# Side-chain replacements in a minibinder against a halobacterial output domain

The target is a halobacterial output domain-containing protein from Halobacteria, or possibly one domain of it.

Target sequence: MGTRVHLDDWDAVREQLRRFGESGDVTADGERIRVEFGSAHVDVSRTGRVSTGMPLHDFEQDEPVDLVVDHESGSLTVEGDDVSYTFRRPGG

Starting minibinder, 65 residues: SRLKRELRVLEKGSKILNKKPGTKVKIHENPEEEAKKYGKAAEEDLKNIAEVFRARGIDLKEVEN

Co-folded model of the target and the binder:
Amino acid sequence: MGTRVHLDDWDAVREQLRRFGESGDVTADGERIRVEFGSAHVDVSRTGRVSTGMPLHDFEQDEPVDLVVDHESGSLTVEGDDVSYTFRRPGG
Amino acid sequence: SRLKRELRVLEKGSKILNKKPGTKVKIHENPEEEAKKYGKAAEEDLKNIAEVFRARGIDLKEVEN
Repeated sequence: MGTRVHLDDWDAVREQLRRFGESGDVTADGERIRVEFGSAHVDVSRTGRVSTGMPLHDFEQDEPVDLVVDHESGSLTVEGDDVSYTFRRPGG
Repeated sequence: SRLKRELRVLEKGSKILNKKPGTKVKIHENPEEEAKKYGKAAEEDLKNIAEVFRARGIDLKEVEN
């Protein structure tokens, strides 16, 4: 259901996060992408660091991962050997 | 409340998780105001955090007690 991108493919990551963040505010440069939805945000760096802020917690992952982006359900899943973490976009 | 109880368990788990490299989770200090504002999103939030712990081999039932 979702689109899997590897952080090594930065152009693909940028495109998926831009689409994922269309309902919010996207800030990007050549090294980082930040998507904000008011009370929640996702920040992805070209170095492979992923962080999120949510109403109840902050999350940070700094080892290589894949991102699985499901635009229909509004979810972004961070998957690695030792992690499976899903960020859900407010409002869908 | 149930939310505070669950967050206390998750905070204990985060201390274990945060000693390992890679993944870090910080539980917010005043979550009830945010939970009232964001309801269902906060419940999804709790489930996602629990899955992070399970992926790292942290058994939440062990930290609960």

The site centres on two stretches of the target, Met54 to Glu63 and Gly80 to Arg88, each part strand and part loop. The binder's strand and flanking loops follow the first stretch through backbone hydrogen bonds. Its second helix meets the loop at target Pro55, and its third helix spans both stretches.

Nothing is measured in a lab: the structures are predicted, and each effect is judged from a model's rating of the interface. Every candidate is made from the running best and compared with it.

## The binder's strand and the loop after it

V25I leaves predicted affinity about the same. Binder Val25 only grazes target His57, Asp58 and Phe59, whereas the larger isoleucine rests against His57 and Phe59. The closer fit brings no clear advantage, so valine stays.

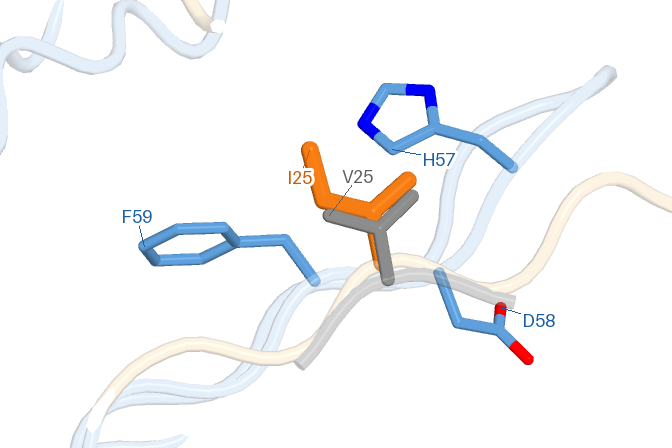
V25I beside target His57, Asp58 and Phe59, with the old side chain in gray, the new one in orange and target residues in blue. Only one of the repeated predictions is pictured each time, with dashes for its possible hydrogen bonds; the description keeps to bonds found in a majority of the models.

H28W is predicted to diminish binding and is set aside. Binder His28 lies against target Leu56, His57 and Asp58, pairs its backbone with Leu56, and hydrogen-bonds to Asp58 and the Pro55 backbone. The tryptophan candidate cannot be placed reliably, so one can only infer that its larger ring suits this polar niche poorly.

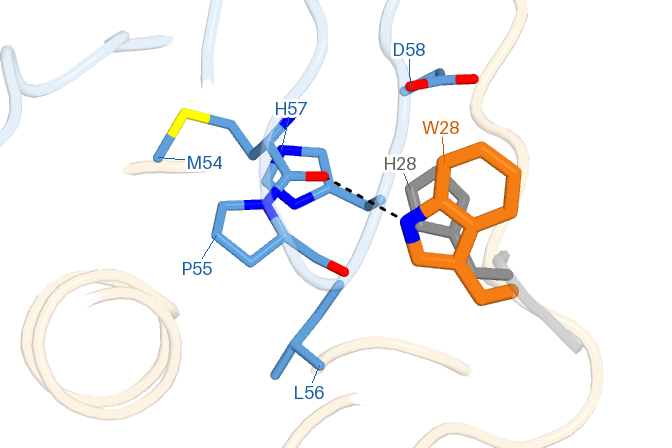
H28W with target residues Met54 through Asp58.

## Around the rim of the site

With E51Q, computed binding is essentially unchanged. Glu51, on the binder's third helix, hardly reaches target Ser84, while glutamine forms a hydrogen bond to target Thr86. An exposed hydrogen bond competes with water, which may explain why it adds so little. The replacement is not kept.

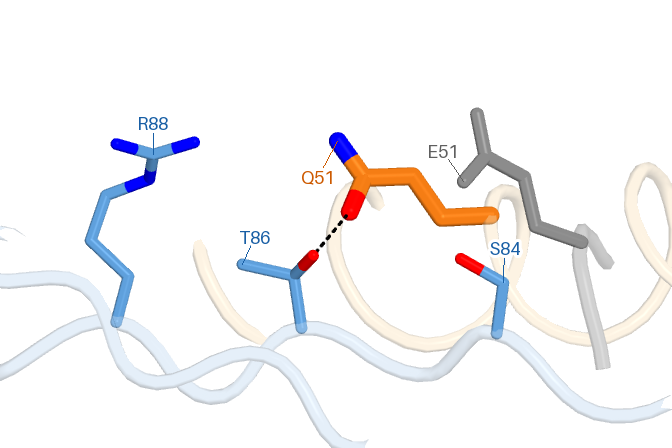
E51Q near target Ser84, Thr86 and Arg88.

G22K underperforms in silico. This binder loop position keeps its backbone hydrogen bond to target Asp62, and lysine adds contact with target Glu63, so the contacts do not explain the decline. Glycine, which is retained, may allow a backbone shape that lysine finds awkward.

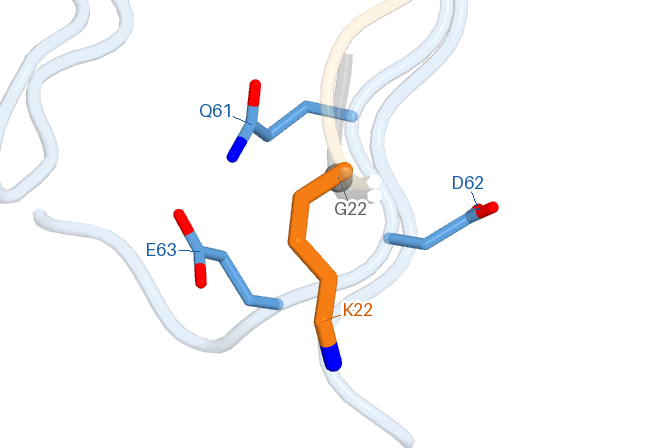
G22K alongside target Gln61, Asp62 and Glu63.

## Packing around target Leu56

Predicted affinity is lower for I27L/A42M, and neither replacement is kept. Binder position 27 remains at the fringe of target Leu56 and His57, and Met42 leans on Leu56 as alanine does. Binder Asp45, however, stops packing against target His57. Altered packing within the binder could be responsible, but the two replacements cannot be judged separately.

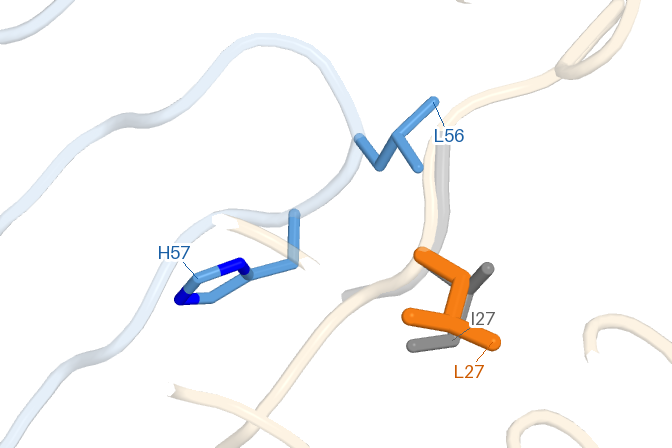
I27L next to target Leu56 and His57.

## The third helix along target Gly80 to Arg88

N48Y makes no appreciable difference to computed binding. Like binder Asn48, tyrosine touches target Thr86 and hydrogen-bonds to its backbone, and it also reaches target Arg88. Binder Asp45 and Arg56 lose their packing against target His57 and Asp82, respectively, perhaps offsetting the gain. Asparagine stays.

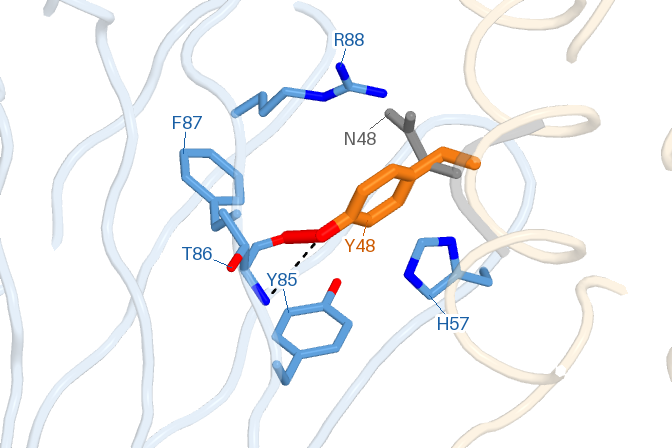
N48Y, with the old binder laid onto the new pose, near target His57 and Tyr85 through Arg88.

A55K is predicted to boost binding and becomes the running best. Binder Ala55 scarcely meets target Asp82, but lysine extends along both Asp82 and Val83. Its length probably helps bridge the gap, and its positive charge should suit a target loop carrying Asp81 and Asp82.

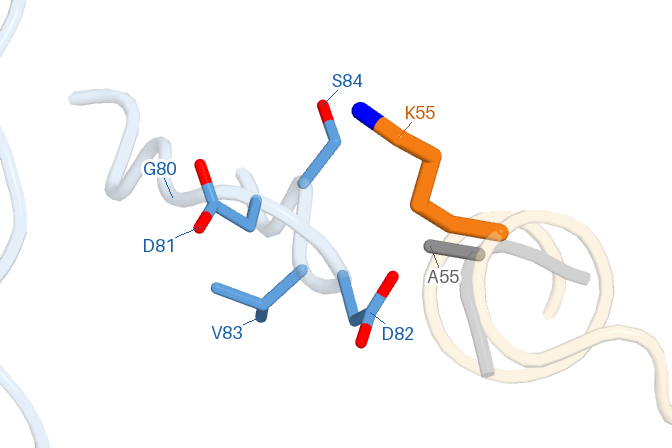
A55K facing target residues Gly80 through Ser84.

## Polar contacts along target Met54 to Gln61

When H28W is made on the design carrying Lys55, computed binding again goes down. Here tryptophan preserves the backbone pairing with target Leu56 and the packing from Leu56 to Asp58, but lacks histidine's hydrogen bonds to Asp58 and the Pro55 backbone. This suggests that a larger aromatic surface cannot substitute for those polar contacts.

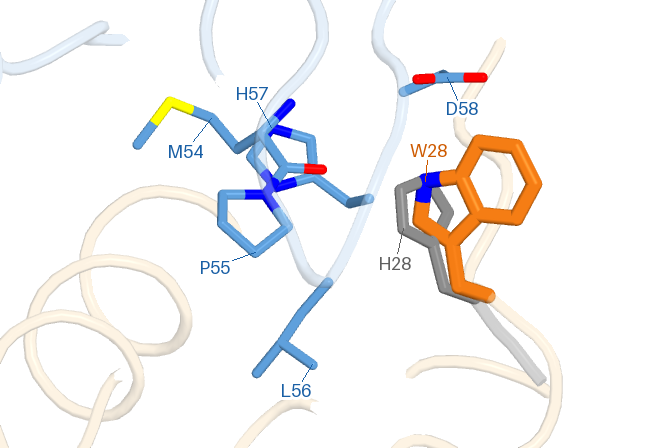
H28W in the Lys55 binder, with target Met54 through Asp58.

D45A has lower predicted affinity than the running best. Binder Asp45 sits against target Met54 and hydrogen-bonds to His57, while alanine merely brushes Pro55 and His57. Binder His28 also loses its bond to the target Pro55 backbone. Removing the carboxylate seems to disturb a local polar network.

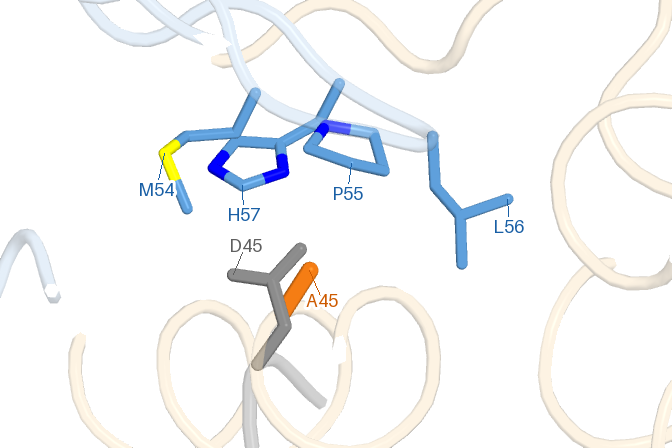
D45A beside target Met54, Pro55, Leu56 and His57.

Computed binding goes down sharply with D45I. No dependable bound arrangement emerges to compare with aspartate's contacts to target Met54 and His57. Isoleucine, like alanine, has no side-chain hydrogen-bond acceptor, and its branched bulk may be a further obstacle. Asp45 remains in the running best.

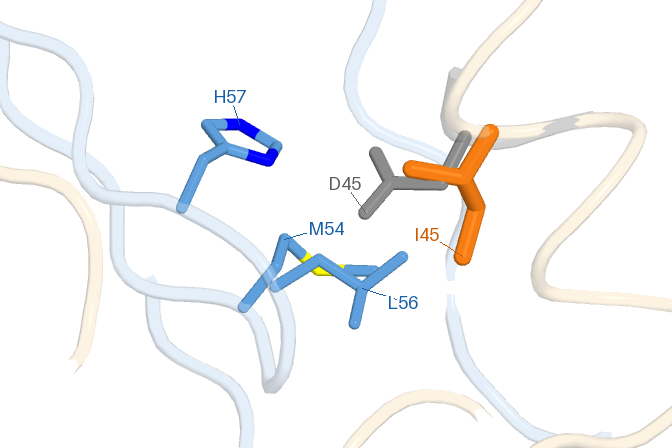
D45I laid onto the earlier design's pose, with target Met54, Leu56 and His57.

T23V is predicted to diminish binding. Thr23, in the binder's strand, rests on target Phe59 and hydrogen-bonds to Gln61. Valine has a similar shape but no hydroxyl, and simply touches Gln61. Binder Lys55 also loses contact with target Asp82 and Val83, so the cost may extend beyond the missing bond. Threonine is retained.

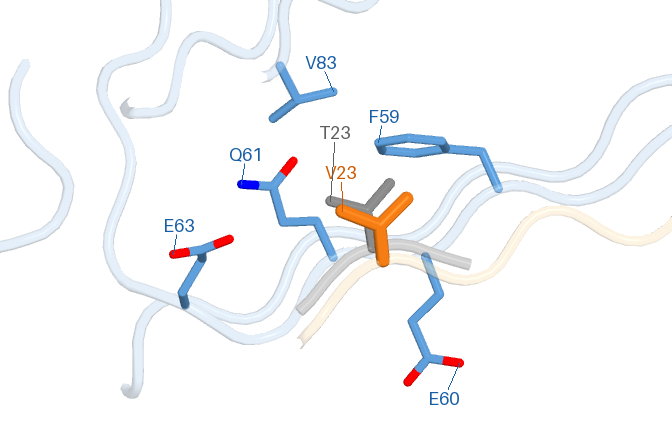
T23V among target Phe59, Glu60, Gln61, Glu63 and Val83.

K24Y/H28F underperforms by a wide margin in silico and is dropped. In the running best, binder Lys24 pairs its backbone with target Glu60, and His28 bonds to target Pro55 and Asp58. The candidate's own placement is too uncertain to read. Phenylalanine's lack of polar ring atoms is a plausible cause, though tyrosine may contribute.

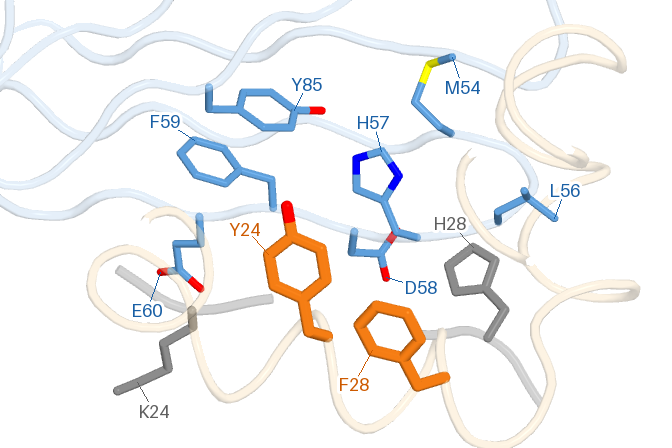
K24Y/H28F laid onto the earlier design's pose, with target Met54, Leu56 through Glu60, and Tyr85.

D45E gives much higher predicted affinity and joins Lys55 in the running best. Glutamate keeps aspartate's contact with target Met54 and its hydrogen bond to His57. It also packs against target Leu56 and His57 and hydrogen-bonds to their backbone. The charge is the same, so the extra methylene probably matters by carrying the carboxylate to where it can accept bonds from backbone NH groups.

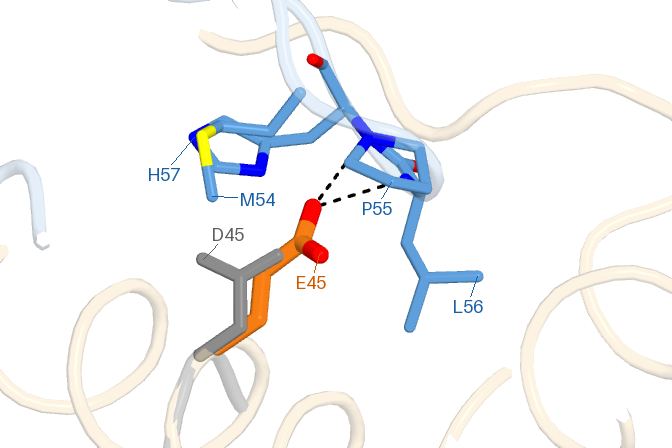
D45E with target residues Met54 through His57.

## Helix and strand contacts across both stretches

K55L is predicted to diminish binding greatly, so lysine stays. In the running best, binder Lys55 lies along target Asp82, Val83 and Ser84 and hydrogen-bonds to the Gly80 backbone. Leucine retains only the Val83 contact, and the salt bridge from binder Glu44 to target Arg88 also disappears. With alanine and leucine both trailing lysine, this position appears to favor reach combined with a charged, hydrogen-bonding tip.

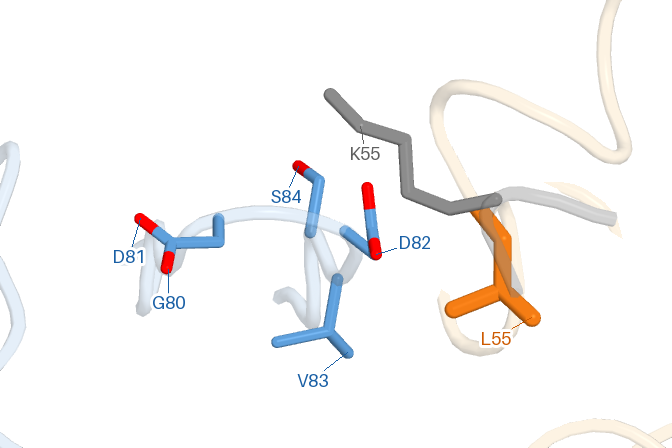
K55L opposite target residues Gly80 through Ser84.

For K24W/E45S, predicted affinity is far lower, and the pair is discarded. Binder Trp24 keeps the backbone bond to target Glu60 and adds packing there. Ser45 hydrogen-bonds to target His57 and the Pro55 backbone, but gives up glutamate's packing and its bonds to the Leu56 and His57 backbone. Serine's short reach would fit the other results at position 45, although its effect is not isolated from tryptophan's.

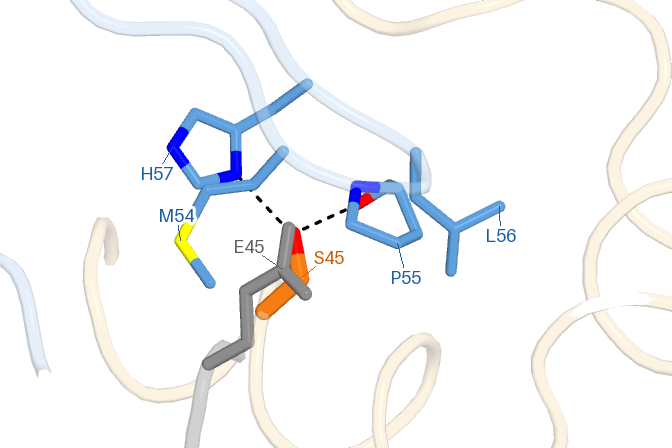
E45S near target Met54, Pro55, Leu56 and His57.

Computed binding goes up with P31A/E51K, and both replacements are carried forward. In the binder's second helix, Ala31 settles against target Leu56, which proline only skims. Lys51 turns glutamate's marginal approach to target Ser84 into packing and hydrogen-bonds to Thr86. Glutamine also bonds to Thr86 without a clear benefit, so that bond alone is an unlikely explanation. Closer packing or a positive charge facing an acidic target may help, but neither replacement can claim the credit alone.

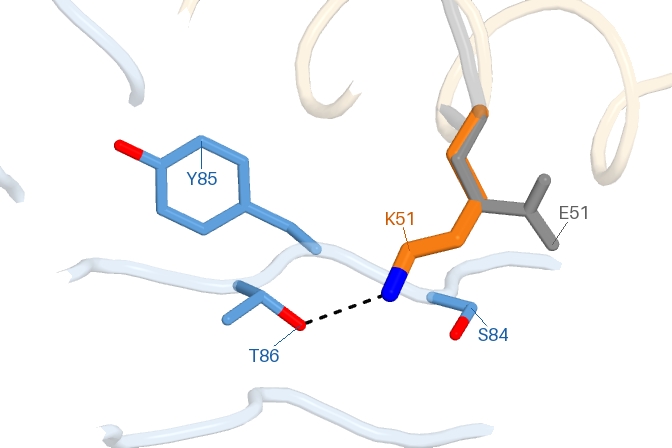
E51K alongside target Ser84, Tyr85 and Thr86.

## The interface as a whole

The best design overall carries P31A/D45E/E51K/A55K. It far outperforms the start in silico, and its interface is predicted with confidence.

Final sequence: SRLKRELRVLEKGSKILNKKPGTKVKIHENAEEEAKKYGKAAEEELKNIAKVFRKRGIDLKEVEN

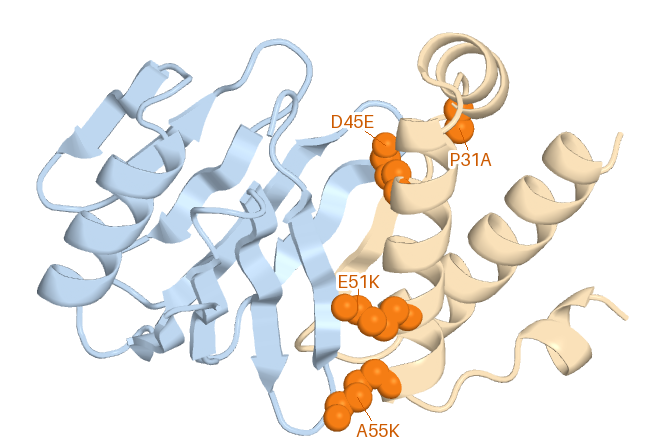
The final complex, with the target in pale blue, the binder in pale orange and side chains that differ from the start as orange spheres.

The predictions favor a binder whose backbone at positions 22, 24, 26 and 28 pairs with the target between Leu56 and Asp62, supported by well-placed polar side chains. Among the residues tried, that means glycine at 22, threonine at 23 for target Gln61, histidine at 28 for target Pro55 and Asp58, and glutamate at 45 to reach the backbone of target Leu56 and His57. Binder Ala31, Ala35, Ala42 and Leu46 give target Leu56 a nonpolar surround.

Along the target's other stretch, the predictions favor a long, positive side chain at binder position 55, facing the acidic loop. Lysine at 51 is supported only in combination with Ala31, while binder Glu44, Asn48 and Val52 meet target Arg88, Thr86 and Tyr85, respectively.

The same predictions argue against large aromatics at binder position 28, short or nonpolar residues at 45, and nonpolar substitutes at 23 or 55. Extra contact alone, as at 25 and 48, brings no clear computed gain. This target appears to reward side chains whose length and polarity both match their partners.